Nanobody design against an Actinomycetes Aha1-like protein

The target is an Activator of Hsp90 ATPase homolog 1-like protein from Actinomycetes, and the sequence used here may be a single domain of it. The binding site takes in an acidic strand near the N-terminus, a neighbouring strand and turn, and one face of a helix near the C-terminus.

Target sequence: MEGEITTRVGQHLYTFDGRVFEIFGTTPVRFHVEHMYLQVTDPDRKGRRTVTFHHGTPEAPGSSHSWTYSAAELAGLPELLPFLEAVRAAIRR

Starting nanobody sequence: DVQLVESGGGLVQPGGSLRLSCAASGRTSSLFNMGWFRQAPGKEREFIGAILIRYEITYYALSEKGRFTISRDNSKNTLYLQMNSLRPEDTAVYYCAAAEKGRTSLLRDMKYWGQGTLVTVSS

Every structure described here, and every gain, loss or tie, is a computed estimate and not a measurement. Residues are numbered sequentially along each chain, without an antibody numbering scheme.

In the starting design, the binder's CDR3 runs beside the target's N-terminal strand, where binder Gly102, Thr104 and Leu106 form backbone hydrogen bonds with target Glu4 and Thr6. Phe32 of CDR1 rests on the same strand. In CDR2, Arg54 pairs with target Glu2, Leu52 and Tyr55 cover the target's turn from Phe16 to Arg19, and Ile57 and Tyr59 reach the helix. Binder framework residues Phe47 and Leu62 also meet that helix. This design is the initial running best, and each variant is made from the running best and compared with it.

Arg103Phe, in CDR3, ranks worse than the starting design. The arginine forms a salt bridge with target Glu4 and lies against target Thr6, and phenylalanine keeps neither contact. It gains a backbone hydrogen bond to Glu4, but its neighbours Gly102 and Thr104 lose their backbone pairing with the strand. The loss of charge and the disturbed pairing probably outweigh the gains, which include a hydrogen bond between binder Tyr55 and target Arg93.

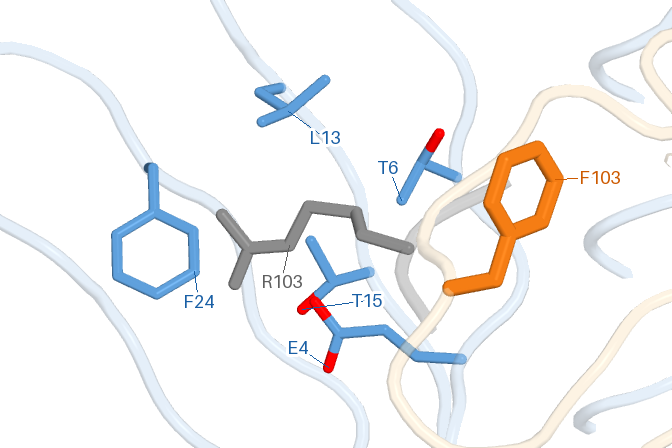
Arg103Phe beside target Glu4 and Thr6, with the old side chain in gray, the new one in orange and target residues in blue. Each close-up shows one of several predicted models, with close polar atoms joined by dashes; a bond that most other predictions lack is treated as absent in the text.

Gly102Tyr, one position earlier in CDR3, ranks far worse. The glycine pairs backbone to backbone with target Glu4, whereas tyrosine only grazes target Glu2, Gly3 and Glu4. Binder Tyr59 also loses contact with target Glu85. A likely explanation is that a bulky side chain prevents the close approach that the two backbones need.

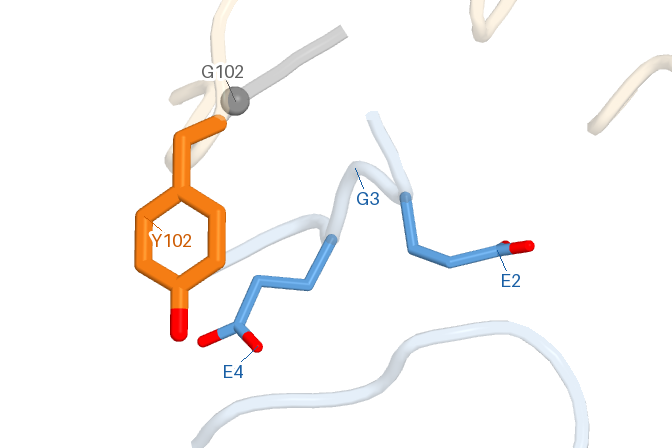
Gly102Tyr with target Glu2, Gly3 and Glu4.

Asn33Leu, in CDR1, ranks better and becomes the running best. Both side chains make only marginal contact with target Ile5, so direct contact does not explain the gain. Elsewhere, binder Gly102 adds a backbone hydrogen bond with target Glu2, while CDR3 gives up some hydrogen bonding to target Thr6 and binder Leu106 no longer rests on target Glu79. Leucine may act indirectly, by changing how the binder's loops sit.

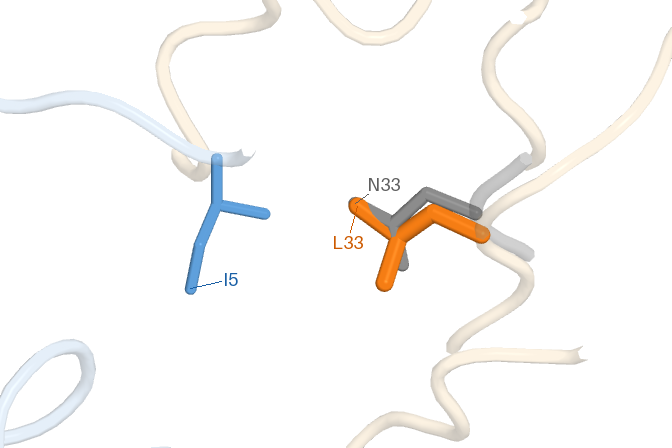
Asn33Leu near target Ile5.

With Leu33 carried forward, the CDR3 replacement Arg108Lys ranks about the same and is not kept. Arginine has a hydrogen bond to target Glu79 that involves the backbone, while lysine only brushes that residue, and binder Tyr59 gains contact with target Pro82. The lost bond seems to matter little, and both side chains keep a positive charge near the glutamate.

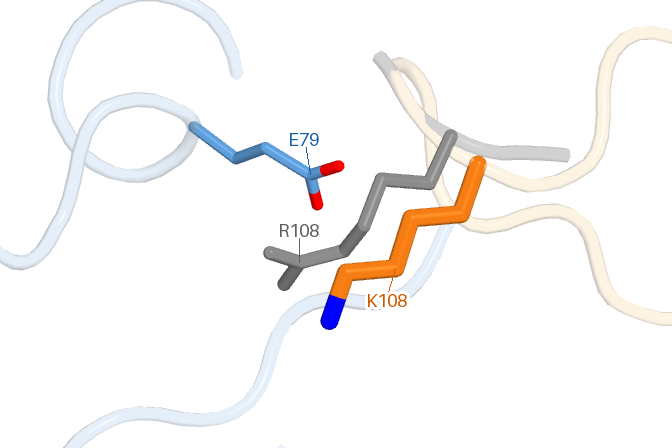
Arg108Lys near target Glu79.

Leu52Thr, in CDR2, ranks far worse than the running best. Leucine sits against target Phe16, but the shorter, more polar threonine makes no consistent contact with the target. Binder Ile57 also trades its contact with target Gly18 for one with Ala86. The result suggests that hydrophobic contact with Phe16 is an important anchor for CDR2.

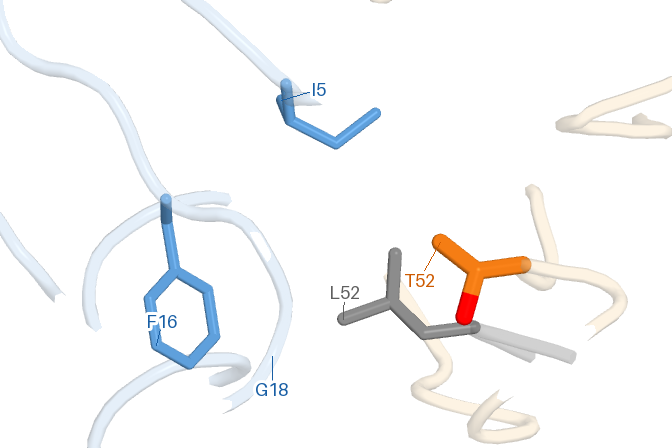
Leu52Thr with target Ile5, Phe16 and Gly18.

At the same position, Leu52Arg also ranks far worse. This variant cannot be placed reliably on the target, so it has no contacts to interpret. Arginine has ample length, but it would bring a charge into the space that leucine fills beside target Phe16. Taken with the threonine result, this points to a need for a nonpolar side chain of suitable size.

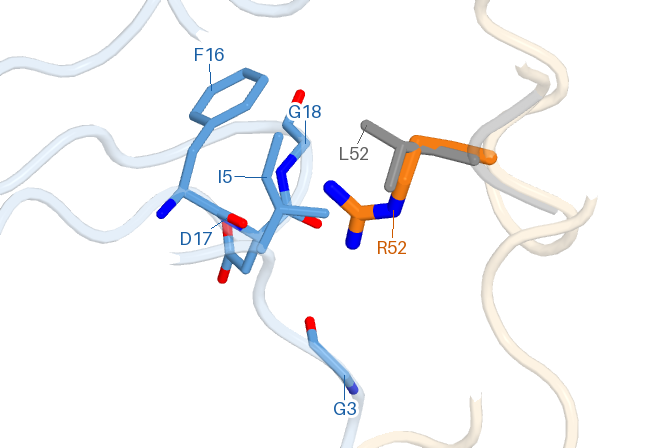
Leu52Arg, laid onto the earlier design's pose, with target Ile5, Phe16, Asp17 and Gly18.

Ser105Thr, in CDR3, ranks better and joins Leu33 in the running best. Serine forms a hydrogen bond to target Glu79, whereas threonine has only light contact with target Thr6 and Glu79, and binder Leu106 loses its contact with target Pro82. These losses do not account for an improvement. The branched threonine may favor a suitable loop shape, though that is conjecture.

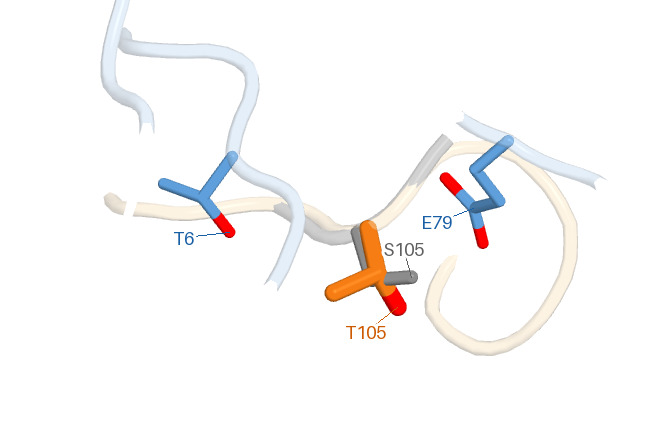
Ser105Thr with target Thr6 and Glu79.

Changing that residue again, as Thr105Asn, gives a variant that ranks worse. Asparagine restores the hydrogen bond to target Glu79, and binder Arg108 gains a salt bridge to the same glutamate. Binder Leu106 regains its contacts with target Thr6 and Pro82 but loses a backbone hydrogen bond to Glu79. The interface looks richer, so the contacts offer no clear reason for the drop. Serine and asparagine both bond to Glu79 and both rank below threonine, which suggests that this bond is not what the position needs.

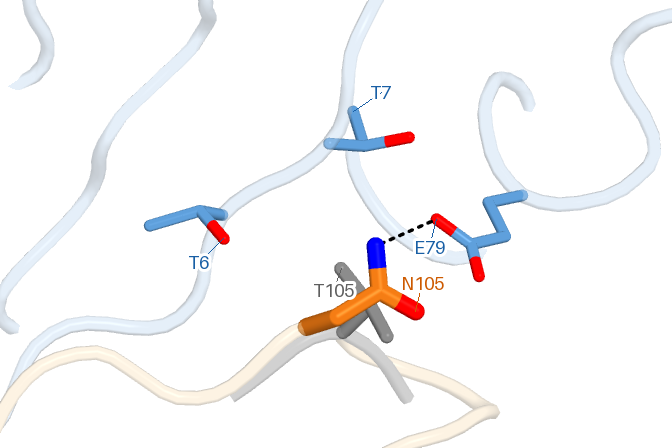
Thr105Asn with target Thr6, Thr7 and Glu79.

Thr105Pro ranks worse as well, so threonine stays. Proline makes the same faint contact with target Thr6 and Glu79, leaving the difference unexplained at the interface. Its ring restricts the backbone and removes the amide hydrogen, which would fit the idea that position 105 matters mainly through the shape of CDR3.

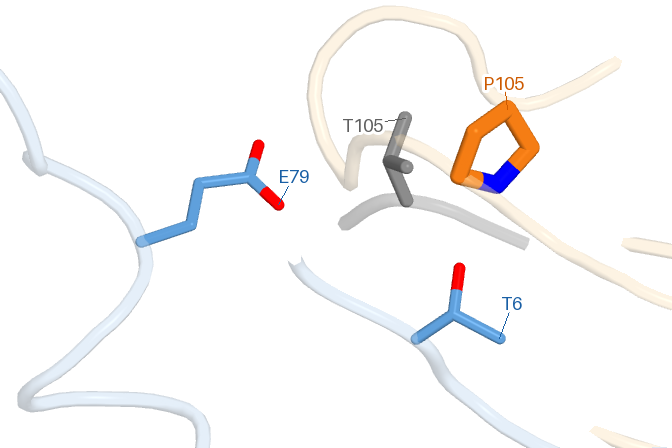
Thr105Pro beside target Thr6 and Glu79.

Thr104Leu, in CDR3, leaves the ranking essentially unchanged, and the running best keeps threonine. Either residue forms backbone hydrogen bonds with target Glu4 and Thr6. Nearby contacts shift in both directions, as binder Thr105 gains a hydrogen bond to target Thr6 and binder Leu107 loses touch with target Pro78. Position 104 appears to contribute through its main chain, which would explain why such different side chains serve about equally.

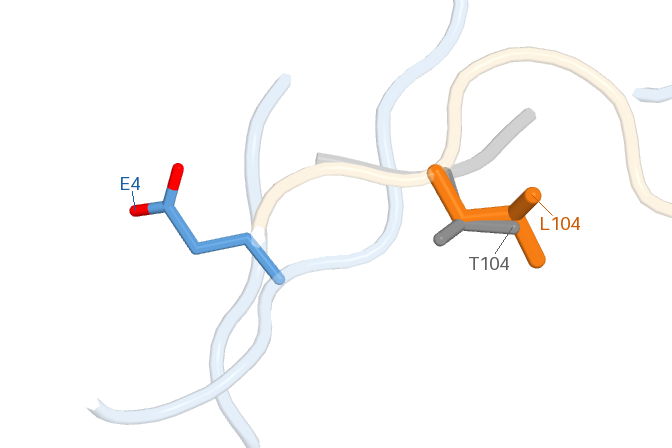
Thr104Leu near target Glu4.

The CDR2 replacement Ile57Glu ranks far worse. Isoleucine bridges the target's turn and the end of its helix, touching Gly18, Ala89, Ala90 and Arg93, and with glutamate no dependable arrangement of the complex emerges. Although target Arg93 could offer a charge partner, the glycine and alanines have no polar side chains, and burying a carboxylate against them is probably costly.

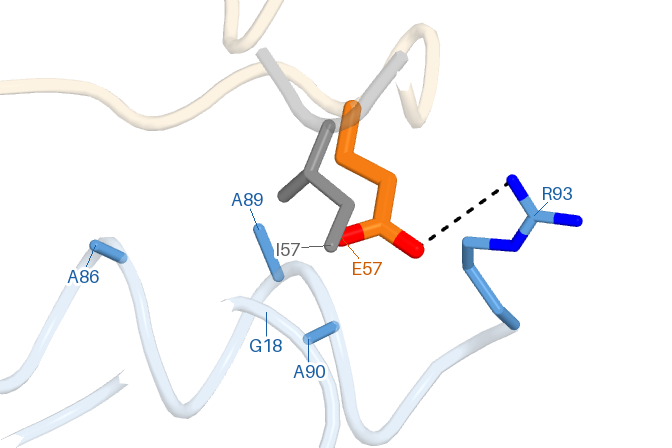
Ile57Glu with target Gly18, Ala89, Ala90 and Arg93.

Lys101Phe, in CDR3, ranks worse. Lysine lies against target Glu2, and phenylalanine keeps that contact while extending to target Met1. The added contact brings no net benefit. Lysine shows no salt bridge here, but its positive charge may still suit the target's acidic N-terminus better than an aromatic ring does.

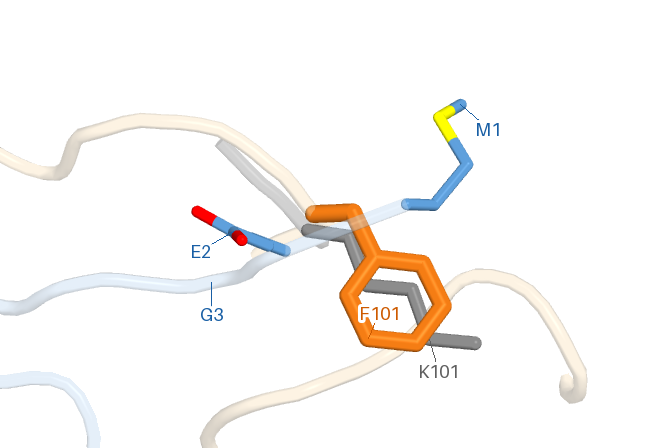
Lys101Phe beside target Met1, Glu2 and Gly3.

With Leu106His, further along CDR3, the design ranks worse. Leucine's backbone hydrogen bond to target Glu79 gives way to a histidine that leans on target Thr6 and bonds to its backbone. The pairing along the strand also rearranges: binder Gly102 loses its bond with target Glu4 and gains one with Met1, and binder Arg103 exchanges its salt bridge with Glu4 for a backbone bond. As with Arg103Phe, new hydrogen bonds seem not to make up for disturbing the original arrangement.

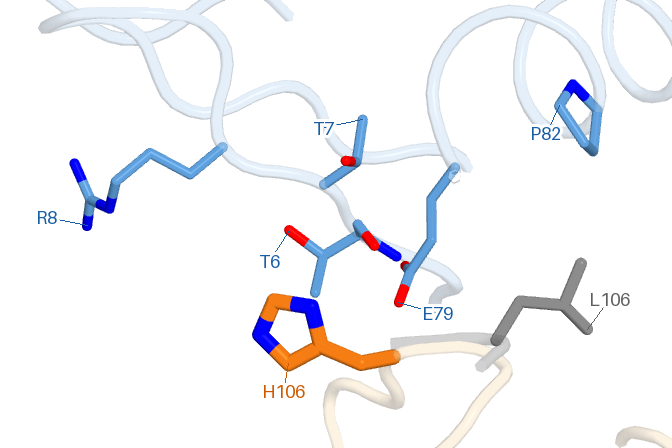
Leu106His with target Thr6, Glu79 and Pro82.

Gly102Leu ranks far worse than the running best. There, the CDR3 glycine pairs with the backbone of target Glu2 and Glu4, while the leucine variant has no trustworthy placement on the target. An aromatic and an aliphatic side chain both do badly at this position, so the likely requirement is glycine's small size or its backbone freedom.

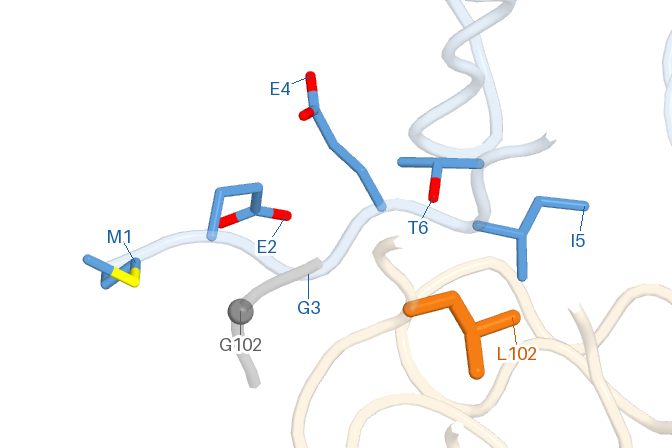
Gly102Leu, laid onto the earlier design's pose, along target residues Met1 to Thr6.

Arg108Glu, a charge reversal in CDR3, ranks worse. In the running best, arginine only skims target Glu79, and the replacement puts a negative charge close to that glutamate. Repulsion is the probable cause, which agrees with lysine being tolerated here. Charge can apparently matter even where direct contact is slight.

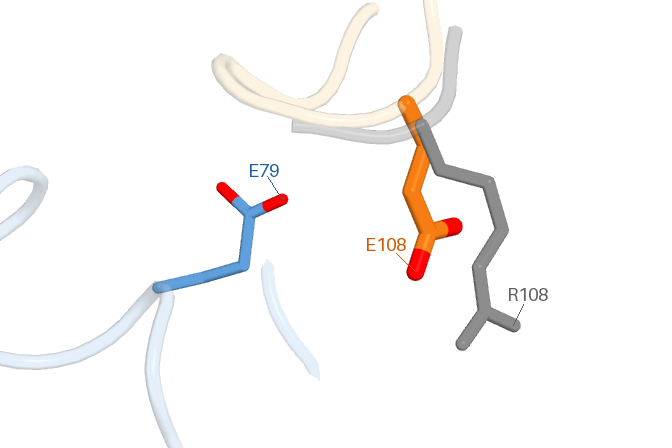
Arg108Glu near target Glu79.

Tyr59Lys, in CDR2, ranks far worse. Tyrosine lies across Glu85 and Ala86 on the target's helix, and the lysine variant yields no credible complex. A lysine might be expected to pair with Glu85, but the result suggests that the broad surface of the ring matters more here than a complementary charge.

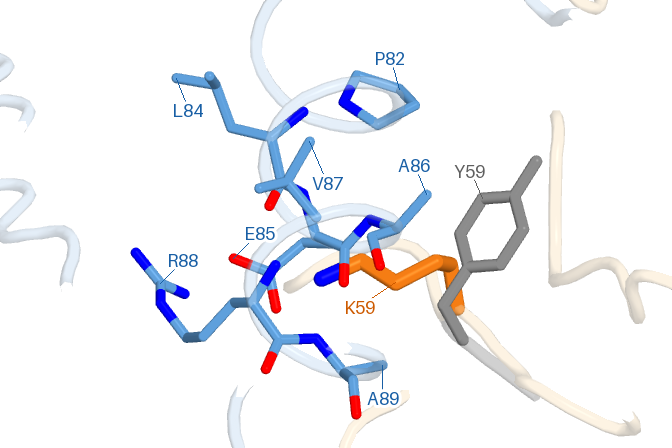
Tyr59Lys, laid onto the earlier design's pose, with target Pro82, Glu85, Ala86 and Ala89.

The best design overall carries Asn33Leu and Ser105Thr. It ranks better than the starting design, and its interface is predicted with confidence.

Final nanobody sequence: DVQLVESGGGLVQPGGSLRLSCAASGRTSSLFLMGWFRQAPGKEREFIGAILIRYEITYYALSEKGRFTISRDNSKNTLYLQMNSLRPEDTAVYYCAAAEKGRTTLLRDMKYWGQGTLVTVSS

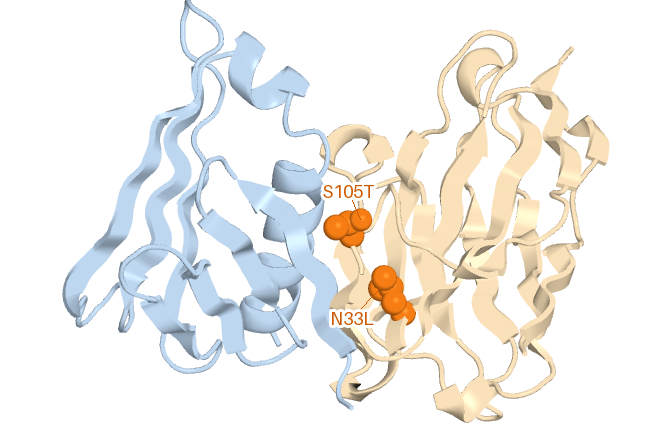
The whole final complex, with the target in pale blue, the binder in pale orange and the changed side chains, Leu33 and Thr105, as orange spheres.

The predictions favor a binder whose CDR3 pairs backbone to backbone with the target's N-terminal residues Glu2, Glu4 and Thr6. That pairing does best with glycine at binder position 102, while position 104 accepts threonine or leucine. Positive side chains are favored near the target's glutamates: Arg103 at Glu4, Lys101 by Glu2, and arginine or lysine at 108 near Glu79. In CDR2, the favored side chains are hydrophobic or aromatic, with Leu52 on target Phe16, Ile57 across target Gly18, Ala89 and Ala90, and Tyr59 on target Glu85 and Ala86. Binder Leu33 and Thr105 are preferred despite making little direct contact. Binder Phe32, Phe47, Arg54, Tyr55, Leu62 and Leu107 also line the interface but remain untested.

The predictions weigh most heavily against bulk at binder position 102 and against the polar or charged replacements tried at 52, 57 and 59. They also disfavor phenylalanine at 101 or 103, asparagine or proline at 105, histidine at 106 and a negative charge at 108. On this target, an added hydrogen bond or contact is not in itself a sign of stronger predicted binding.